The target was tRNA (cytidine(34)-2'-O)-methyltransferase from Pseudomonadota, possibly a single domain of it. Its sequence: MINVVLVEPEIPPNTGNVIRLCANTGVQLHLVEPLGFPLEDARMRRAGLDYHEYANMLVHPSWQAFLDRCQPDPQRSFAMTTKGKNSPFDVQFQAGDYLMFGSETRGLSEDVRNWFSRENWLRLPMRPESRSLNLSNSVAVMVYEAWRQLGLEGGS

The starting design was a 72-residue minibinder: MVTLTFKQMKELHKKYKSPEELVEYFKSQGLTYRSATFVFVQQMLAKYEDMKAAYGGEDSEAGFDEEFTFDV

A model of the two together, with the target as the first chain:
């Protein structure tokens, strides 16, 4: 399956939605601190996340700690950024790929974004006057596109 | 990394009556940062529920020595 990385997420309900999404789809979730809220925040759990929804996630104290622990392949890692010129729908995803998302207000920092190769800077297509999608919506689209390409393995 | 047996998880669950109490306990034992302790407690409780369902009855000692490692 793939990996989803939230770098410095700021809004509790968005992270809660992503936790549930990744649990429901078998995606490995990573949170990279600092977070804009403590994980105990009740606003994160609109209907109450159960214990099993946390089973397949990791928390990393920094971007460098994430890199050190997970050693992601830069050629198989993709930055979701409004500065990207390539569509994720033109990418052939593989098991073990990393899809990485920045904070709701600032996106990925320049230092983090520059770790990726420029061809792996991806931007979801939108109508010309549209603003950015909500974080949890963007993650959901990318998870289901990658999972669709991988044959929806484990789904029914 | 934290390794617990099913027996240890059962004793912790008996002694501490809420996830919040477990978080405070594990913080006192030297898990190094807040978010990792919170996530670990959720994962431990999920595993405990699975083992309780698998091995049945409150008085059963089946599976007590089985170990689980949580990568925190």
């Amino acid at each position: 399956m793939i990996n989803v990385v939230l770098v410095e997420p700021e809004i509790p309900p968005n992270t809660g939605n992503v936790i549930r999404l990744c649990a429901n789809t078998g995606v490995q979730l990573h949170l990279v601190e600092p977070l804009g809220f403590p994980l105990e925040d009740a606003r994160m759990r609109r209907a109450g996340l159960d214990y099993h929804e946390y089973a397949n996630m990791l928390v990393h104290p920094s971007w460098q700690a994430f890199l050190d622990r997970c050693q992601p392949d830069p050629q198989r890692s993709f930055a979701m950024t409004t500065k990207g010129k390539n569509s994720p729908f033109d990418v052939q995803f593989q098991a073990g790929d990393y899809l990485m998302f920045g904070s709701e207000t600032r996106g990925l920092s320049e230092d983090v974004r520059n770790w990726f190769s420029r061809e792996n800077w991806l931007r979801l297509p939108m109508r010309p006057e549209s603003r950015s999608l909500n974080l949890s919506n963007s993650v959901a689209v990318m998870v289901y596109e990658a999972w669709r390409q991988l044959g929806l393995e484990g789904g029914s | 990394m934290v390794t617990l047996t099913f027996k240890q998880m059962k004793e912790l669950h008996k002694k501490y009556k809420s996830p919040e109490e477990l978080v405070e306990y594990f913080k006192s034992q030297g898990l190094t940062y807040r978010s990792a302790t919170f996530v670990f407690v959720q994962q431990m409780l999920a595993k405990y529920e699975d083992m309780k369902a698998a091995y049945g009855g409150e008085d059963s000692e089946a599976g007590f020595d089985e170990e689980f490692t949580f990568d925190v």

The site on the target combined a helical patch (Y51, H52, Y54, A55), a strand (M57 to V59), nearby loop residues (including E33, L39, E40, L49 and P61) and R69 on another helix. The binder faced it mainly with its third helix. All structures and effects described here came from computation, and none was measured in the lab.

Round 1 tried F38Y in the binder's third helix, where the phenylalanine lay against target L39, E40 and Y54. Predicted binding was sharply reduced, and the variant could not be placed reliably. The added hydroxyl may have been hard to accommodate in this design, but there were no dependable contacts to explain the drop.

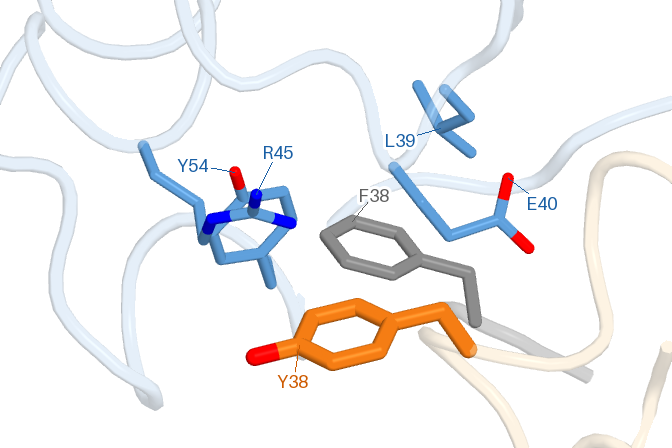
F38Y beside target L39, E40, R45 and Y54, with the old side chain in gray, the new one in orange and target residues in blue. Each close-up shows one of several predicted models, with close polar atoms joined by dashes; the text follows the consensus of the predictions, so the two can differ.

Round 2 was Y33W+E49N. Binder Y33, in a loop, touched target E33, V59 and P61 and hydrogen-bonded to the V59 backbone, while binder E49 rested on target Y51 and H52. The pair came out behind in the prediction. Tryptophan covered similar ground without the hydrogen bond, asparagine only grazed target Y51, and binder A46 lost its backbone bond to target H52. Either mutation could have been responsible.

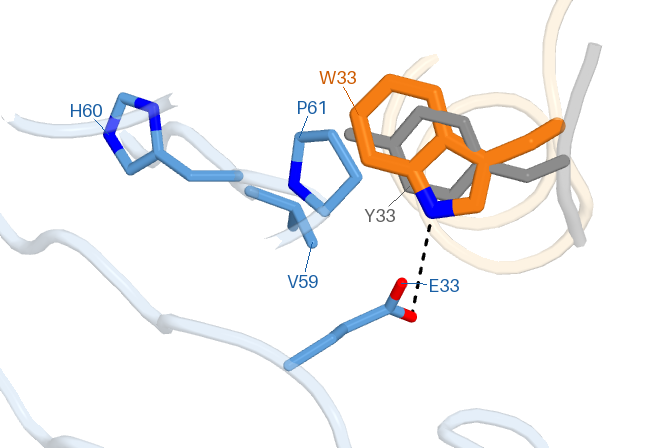
Y33W with target E33, V59, H60 and P61.

F38M+Q43A, in round 3, replaced both the ring lying on target L39, E40 and Y54 and a glutamine that hydrogen-bonded to the backbone of target Y54 and M57. This was a far poorer predicted binder, with no trustworthy placement. Giving up aromatic packing and a polar anchor together probably left too little to position the helix.

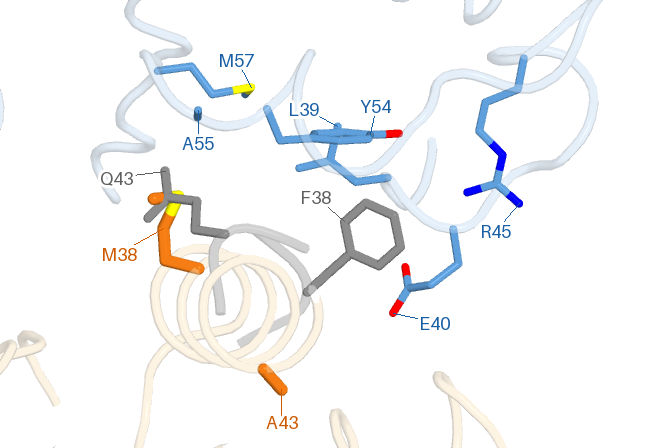
F38M+Q43A laid onto the earlier design's pose, near target L39, E40, Y54 and M57.

Round 4 tested S35T+F38I. Binder S35 hydrogen-bonded to target E33 and, like F38, touched target L39. The variant fell far behind in the prediction, and its position on the target was uncertain. Both new residues branch close to the backbone, which tends to suit helices poorly, though their effects could not be separated.

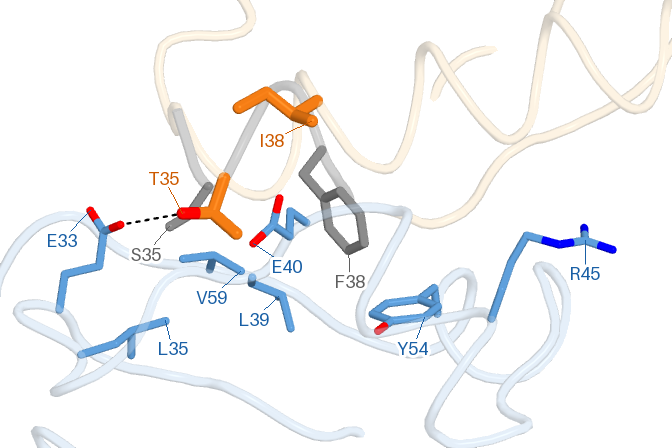
S35T+F38I among target E33, L39, E40 and Y54.

In round 5, Q42M changed a glutamine in the third helix that sat against target Y51 and Y54. It was predicted to boost binding and became the best design so far. Methionine kept both tyrosines and also reached target L49, as did binder P19. A flexible, nonpolar side chain likely matched this hydrophobic patch better than an amide had.

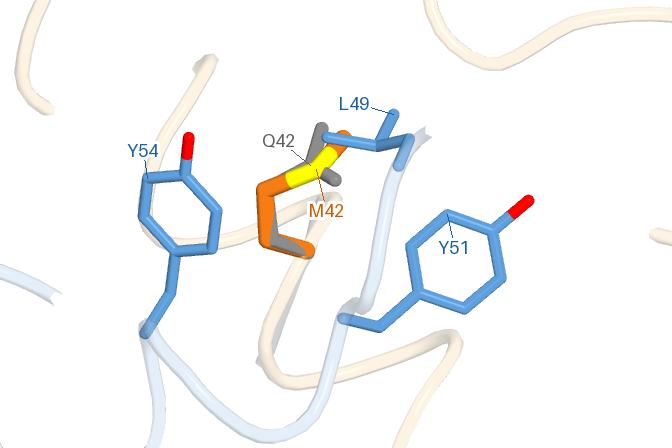
Q42M with target L49, Y51 and Y54.

Round 6 applied F38Y to the M42 design, where the phenylalanine still met target L39, E40 and Y54. Predicted binding was essentially unchanged, so F38 stayed. Tyrosine kept the same partners, while binder S35 picked up target L39 and binder D71 a backbone bond to target R69. The contrast with round 1 suggested that M42 made the interface more tolerant of the hydroxyl.

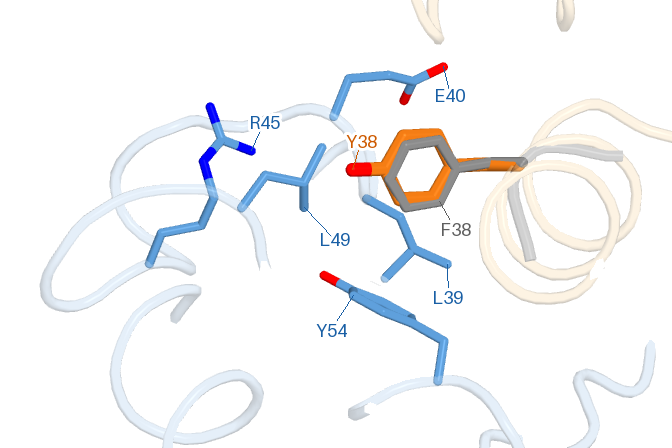
F38Y with target L39, E40, L49 and Y54.

Round 7 combined Q43L+D71Y. Binder Q43 bonded to the backbone of target Y54 and M57, and D71, near the binder's C-terminus, formed a salt bridge with target R69. Predicted binding dropped steeply, and no reliable complex emerged. Leucine's side chain cannot hydrogen-bond and tyrosine carries no charge, so both polar links were presumably lost.

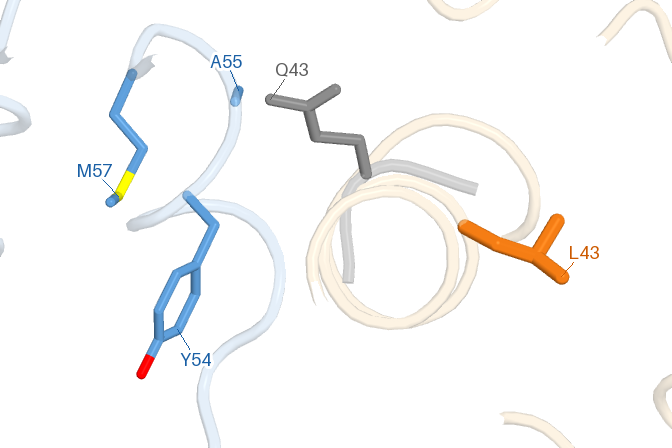
Q43L laid onto the earlier design's pose, beside target Y54, A55 and M57.

M42I, in round 8, swapped the methionine contacting target L49, Y51 and Y54. It came out about level in the prediction, and methionine was retained. Isoleucine reached the same residues, while target Y54 gained packing from binder Q43 and lost it from F38. Hydrophobic character seemed to matter more here than exact shape.

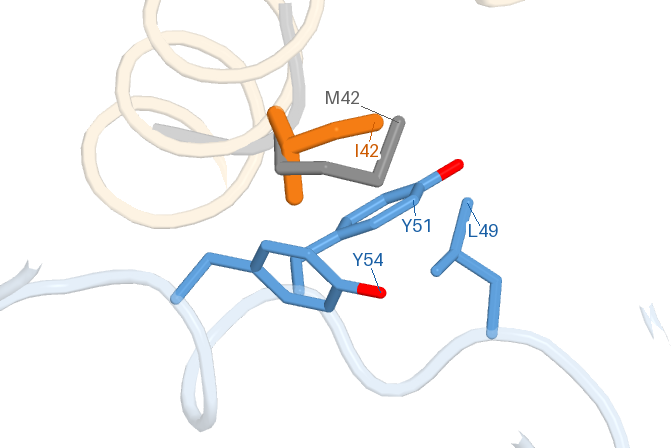
M42I with target L49, Y51 and Y54.

Round 9 tried Q43R, at the glutamine that touched target A55 and bonded to the backbone of Y54 and M57. Predicted binding hardly moved, and the mutation was not kept. Arginine bonded to the backbone of target A55 and M57, and binder E20 came against target E40. Another long hydrogen-bond donor could apparently do the glutamine's job.

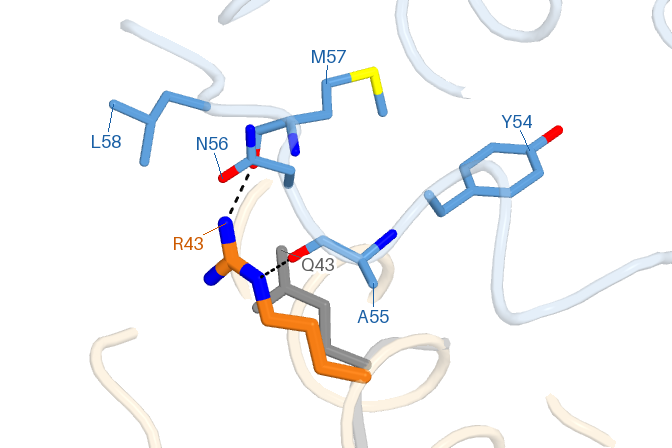
Q43R alongside target Y54 through L58.

Round 10 paired F38Y+Q43N, altering the ring on target L39, E40 and Y54 and that same backbone-bonding glutamine. The result was a poorer predicted binder. Asparagine touched target A55 but made neither backbone bond, and tyrosine missed target Y54. Among other shifts, binder D71 lost its salt bridge and binder E20 gained one with target R45. Since F38Y alone had been neutral on this design, asparagine's shorter reach was the likelier cause.

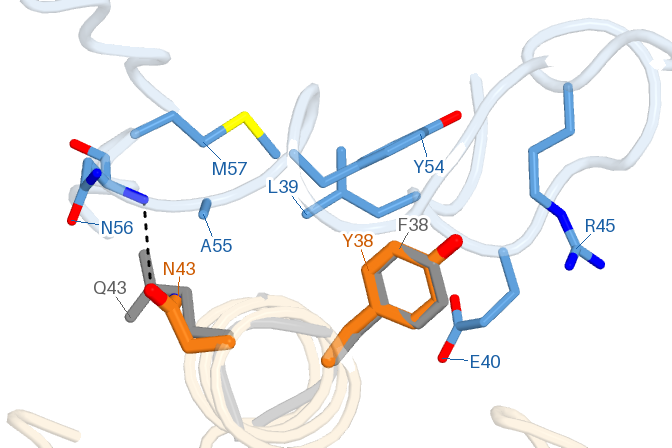
F38Y+Q43N with target L39, E40, Y54, A55 and M57.

In round 11, V39Q+L45Q replaced a valine resting on target M57 and V59 and a leucine resting on target Y51. The pair was predicted to diminish binding greatly. Binder Q39 bonded to the target M57 backbone but gave up the valine's packing, Q45 still touched target Y51, and binder P19 and M42 both left target L49. A new hydrogen bond seemingly could not repay the lost hydrophobic contact.

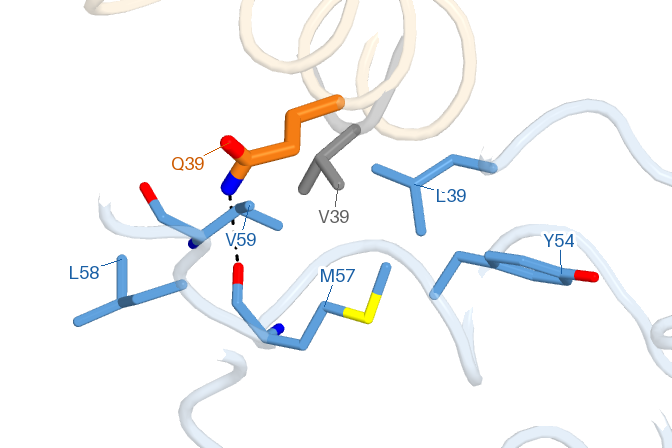
V39Q with target L39, Y54, M57 and V59.

Round 12 was R34Y+F38V. Binder R34 formed a salt bridge with target E40, which F38 also touched along with target L39 and Y54. The variant trailed far behind in the prediction and had no dependable docking position. The missing charge, a valine too small to stand in for the ring, or both could have accounted for it.

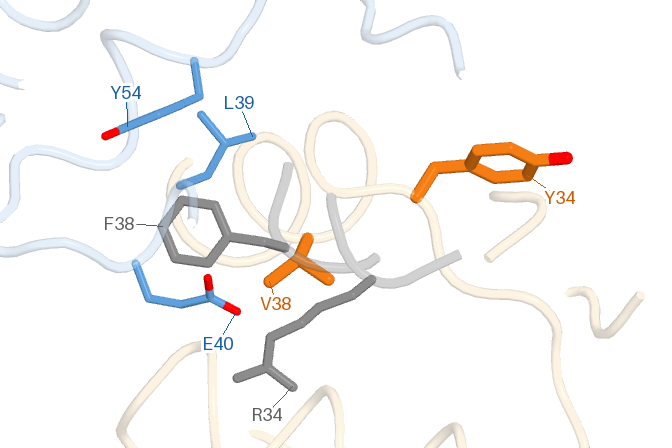
R34Y+F38V laid onto the earlier design's pose, near target L39, E40 and Y54.

F38R+L45F, in round 13, changed that same ring and the leucine on target Y51. Predicted binding was greatly reduced, again without a credible placement. Charged, flexible arginine was plausibly a poor substitute for a ring against target L39 and Y54, although L45F may have contributed.

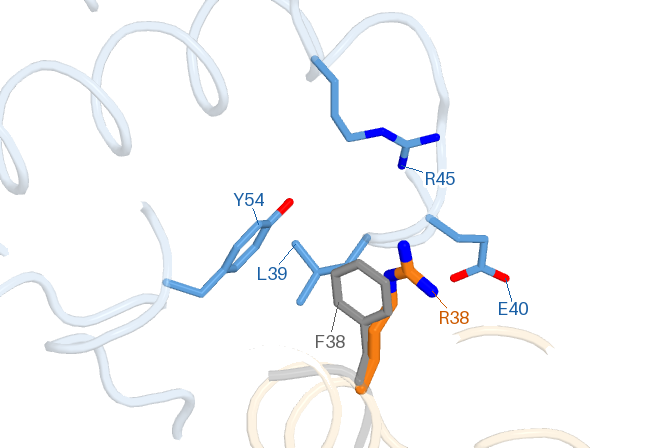
F38R with target L39, E40, R45 and Y54.

Round 14 tested H13K+Y33N. H13, in the binder's first helix, had no persistent target contact. Binder Y33 by then lay against target E33 and P61, hydrogen-bonding to E33 and the H60 backbone. The variant came out ahead in the prediction, and both mutations joined the best design so far. Asparagine kept only the bond to target E33, K13 made no lasting contact, and binder S35 gained packing against target L39. A smaller loop residue may have let the adjoining helix settle better, but this round could not apportion the credit.

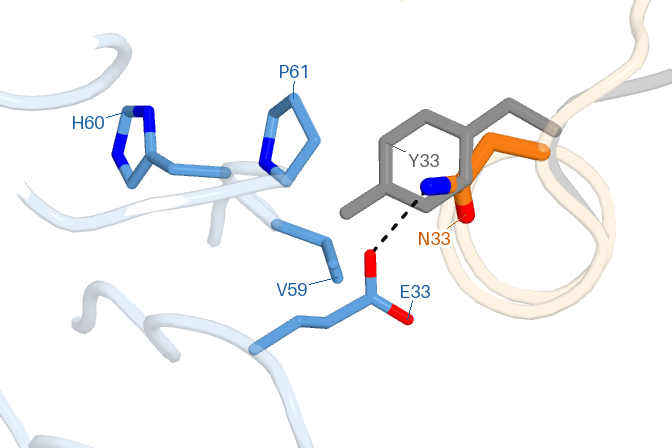
Y33N with target E33, V59, H60 and P61.

Round 15 introduced F38Y+A54K. Binder F38 still sat on target L39, E40 and Y54, while A54, further along the helix, had no regular partner on the target. Predicted binding improved, and both were carried forward. Tyrosine had the same neighbors and lysine gained none, so the contacts did not explain the gain. It could have come from either mutation or their combination.

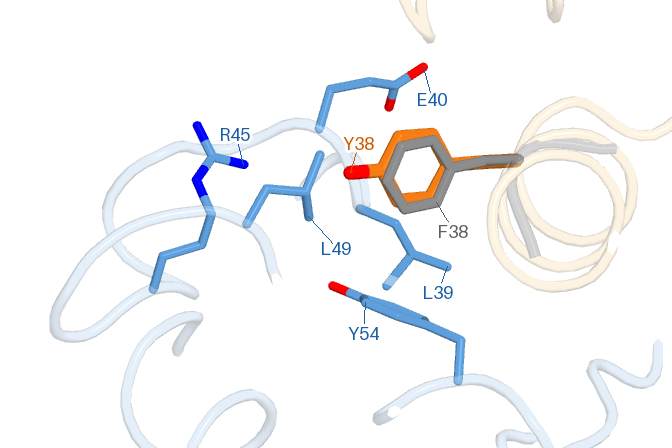
F38Y amid target L39, E40, R45, L49 and Y54.

In round 16, V39N+L45F altered the valine on target M57 and V59 and the leucine on target Y51. This made a much poorer predicted binder. Both new residues kept those neighbors, and asparagine added bonds to the backbone of target Y54 and M57, while binder Q43 lost its own bond to Y54. A polar residue in this nonpolar spot may have competed with Q43, though here too position 45 changed alongside it.

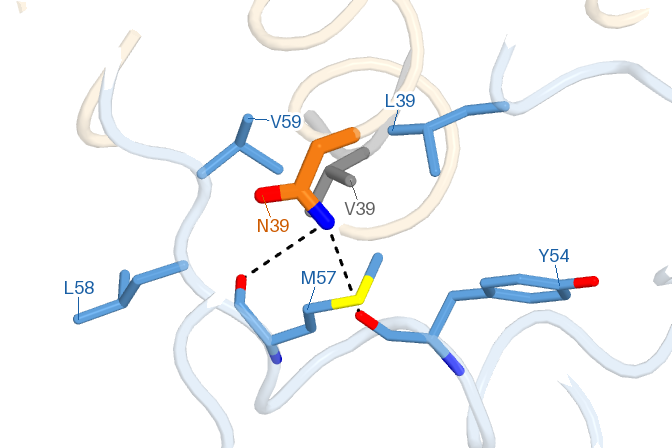
V39N with target L39, Y54, M57 and V59.

Round 17 tried D50Y, at a third-helix aspartate that hydrogen-bonded to target H52. Predicted binding was reduced. Tyrosine found no stable partner, and binder A46 also lost its backbone bond to target H52, although binder Q43 gained contact with target Y54. The small carboxylate probably helped hold the histidine in place for both bonds.

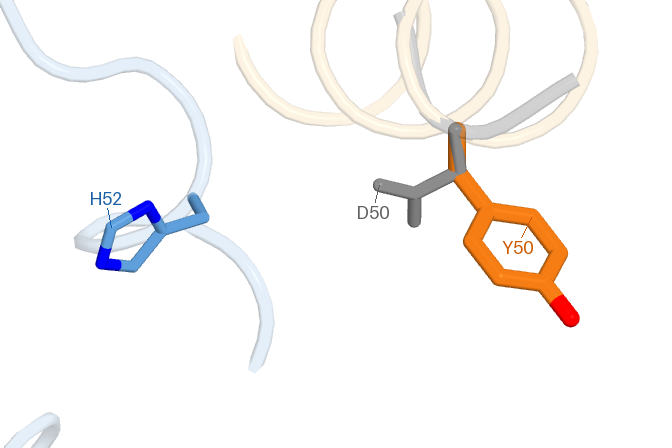
D50Y beside target H52.

E49S+D50H, in round 18, changed that aspartate and the glutamate leaning on target Y51. The pair finished behind in the prediction. Neither new residue held onto the target, and the bond from binder A46 to target H52 disappeared again. This fitted the proposed role of D50, with the shortened side chain at binder position 49 perhaps adding to the loss.

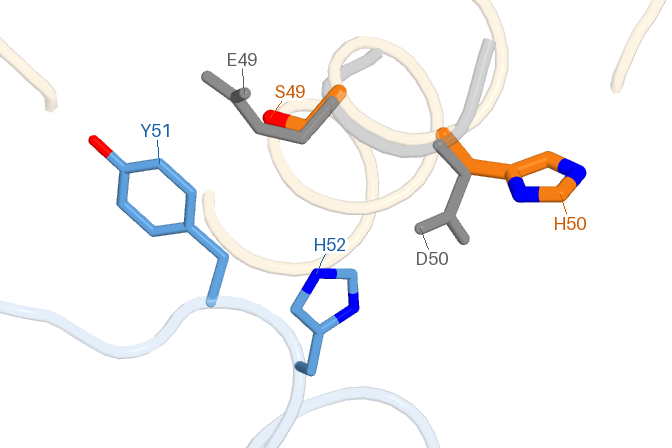
E49S+D50H with target Y51 and H52.

Round 19 tested N33Y, returning tyrosine to the loop position where asparagine hydrogen-bonded to target E33. The reversal was predicted to diminish binding. Tyrosine touched target E33, V59 and P61 and bonded to the H60 backbone, but lacked the bond to E33. This single mutation showed that asparagine itself was favored here, possibly because a compact polar link suited the loop better than broad packing.

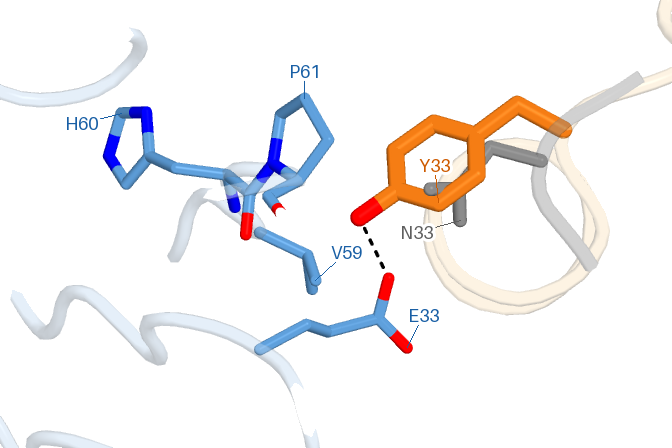
N33Y with target E33, V59, H60 and P61.

The best design overall was the one from round 15, carrying H13K+Y33N+F38Y+Q42M+A54K. It was a far better predicted binder than the start, with a confidently modelled interface. Its sequence: MVTLTFKQMKELKKKYKSPEELVEYFKSQGLTNRSATYVFVMQMLAKYEDMKAKYGGEDSEAGFDEEFTFDV

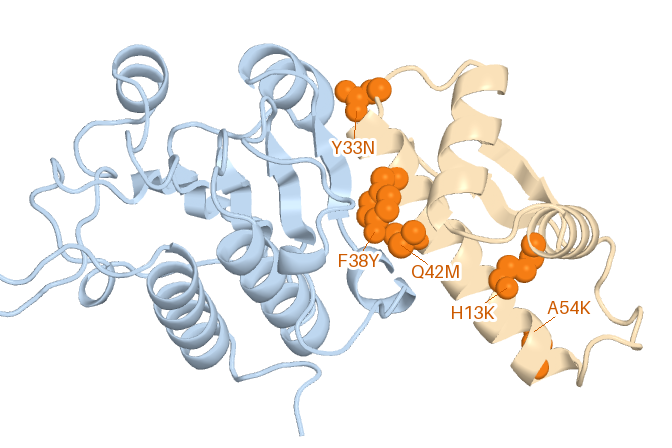
The whole final complex, with the target in pale blue, the binder in pale orange and side chains that differ from the start as orange spheres.

Against this target, the predictions favored a helix with a hydrophobic center. Binder position 42 did best with methionine or isoleucine against target L49, Y51 and Y54, and position 39 with valine against target M57 and V59. Binder position 38 called for an aromatic ring on target L39, E40 and Y54, with tyrosine acceptable only in designs that already had M42. Binder L45, A46 and E49 covered target Y51.

Around that center, the predictions favored well-placed polar groups on the binder: a long donor at 43 (glutamine or arginine) for the target backbone near M57, aspartate at 50 for target H52, and asparagine at 33 for target E33. The best design also kept binder S35 bonded to target E33, and salt bridges from binder R34 and D71 to target E40 and R69, though none of these was tested alone.

The changes to avoid, judging by the predictions, were nonaromatic residues at binder position 38, amides at 39, short or nonpolar side chains at 43, and bulky rings at 33 or 50. Several of those lessons rested on paired mutations and were less certain for it.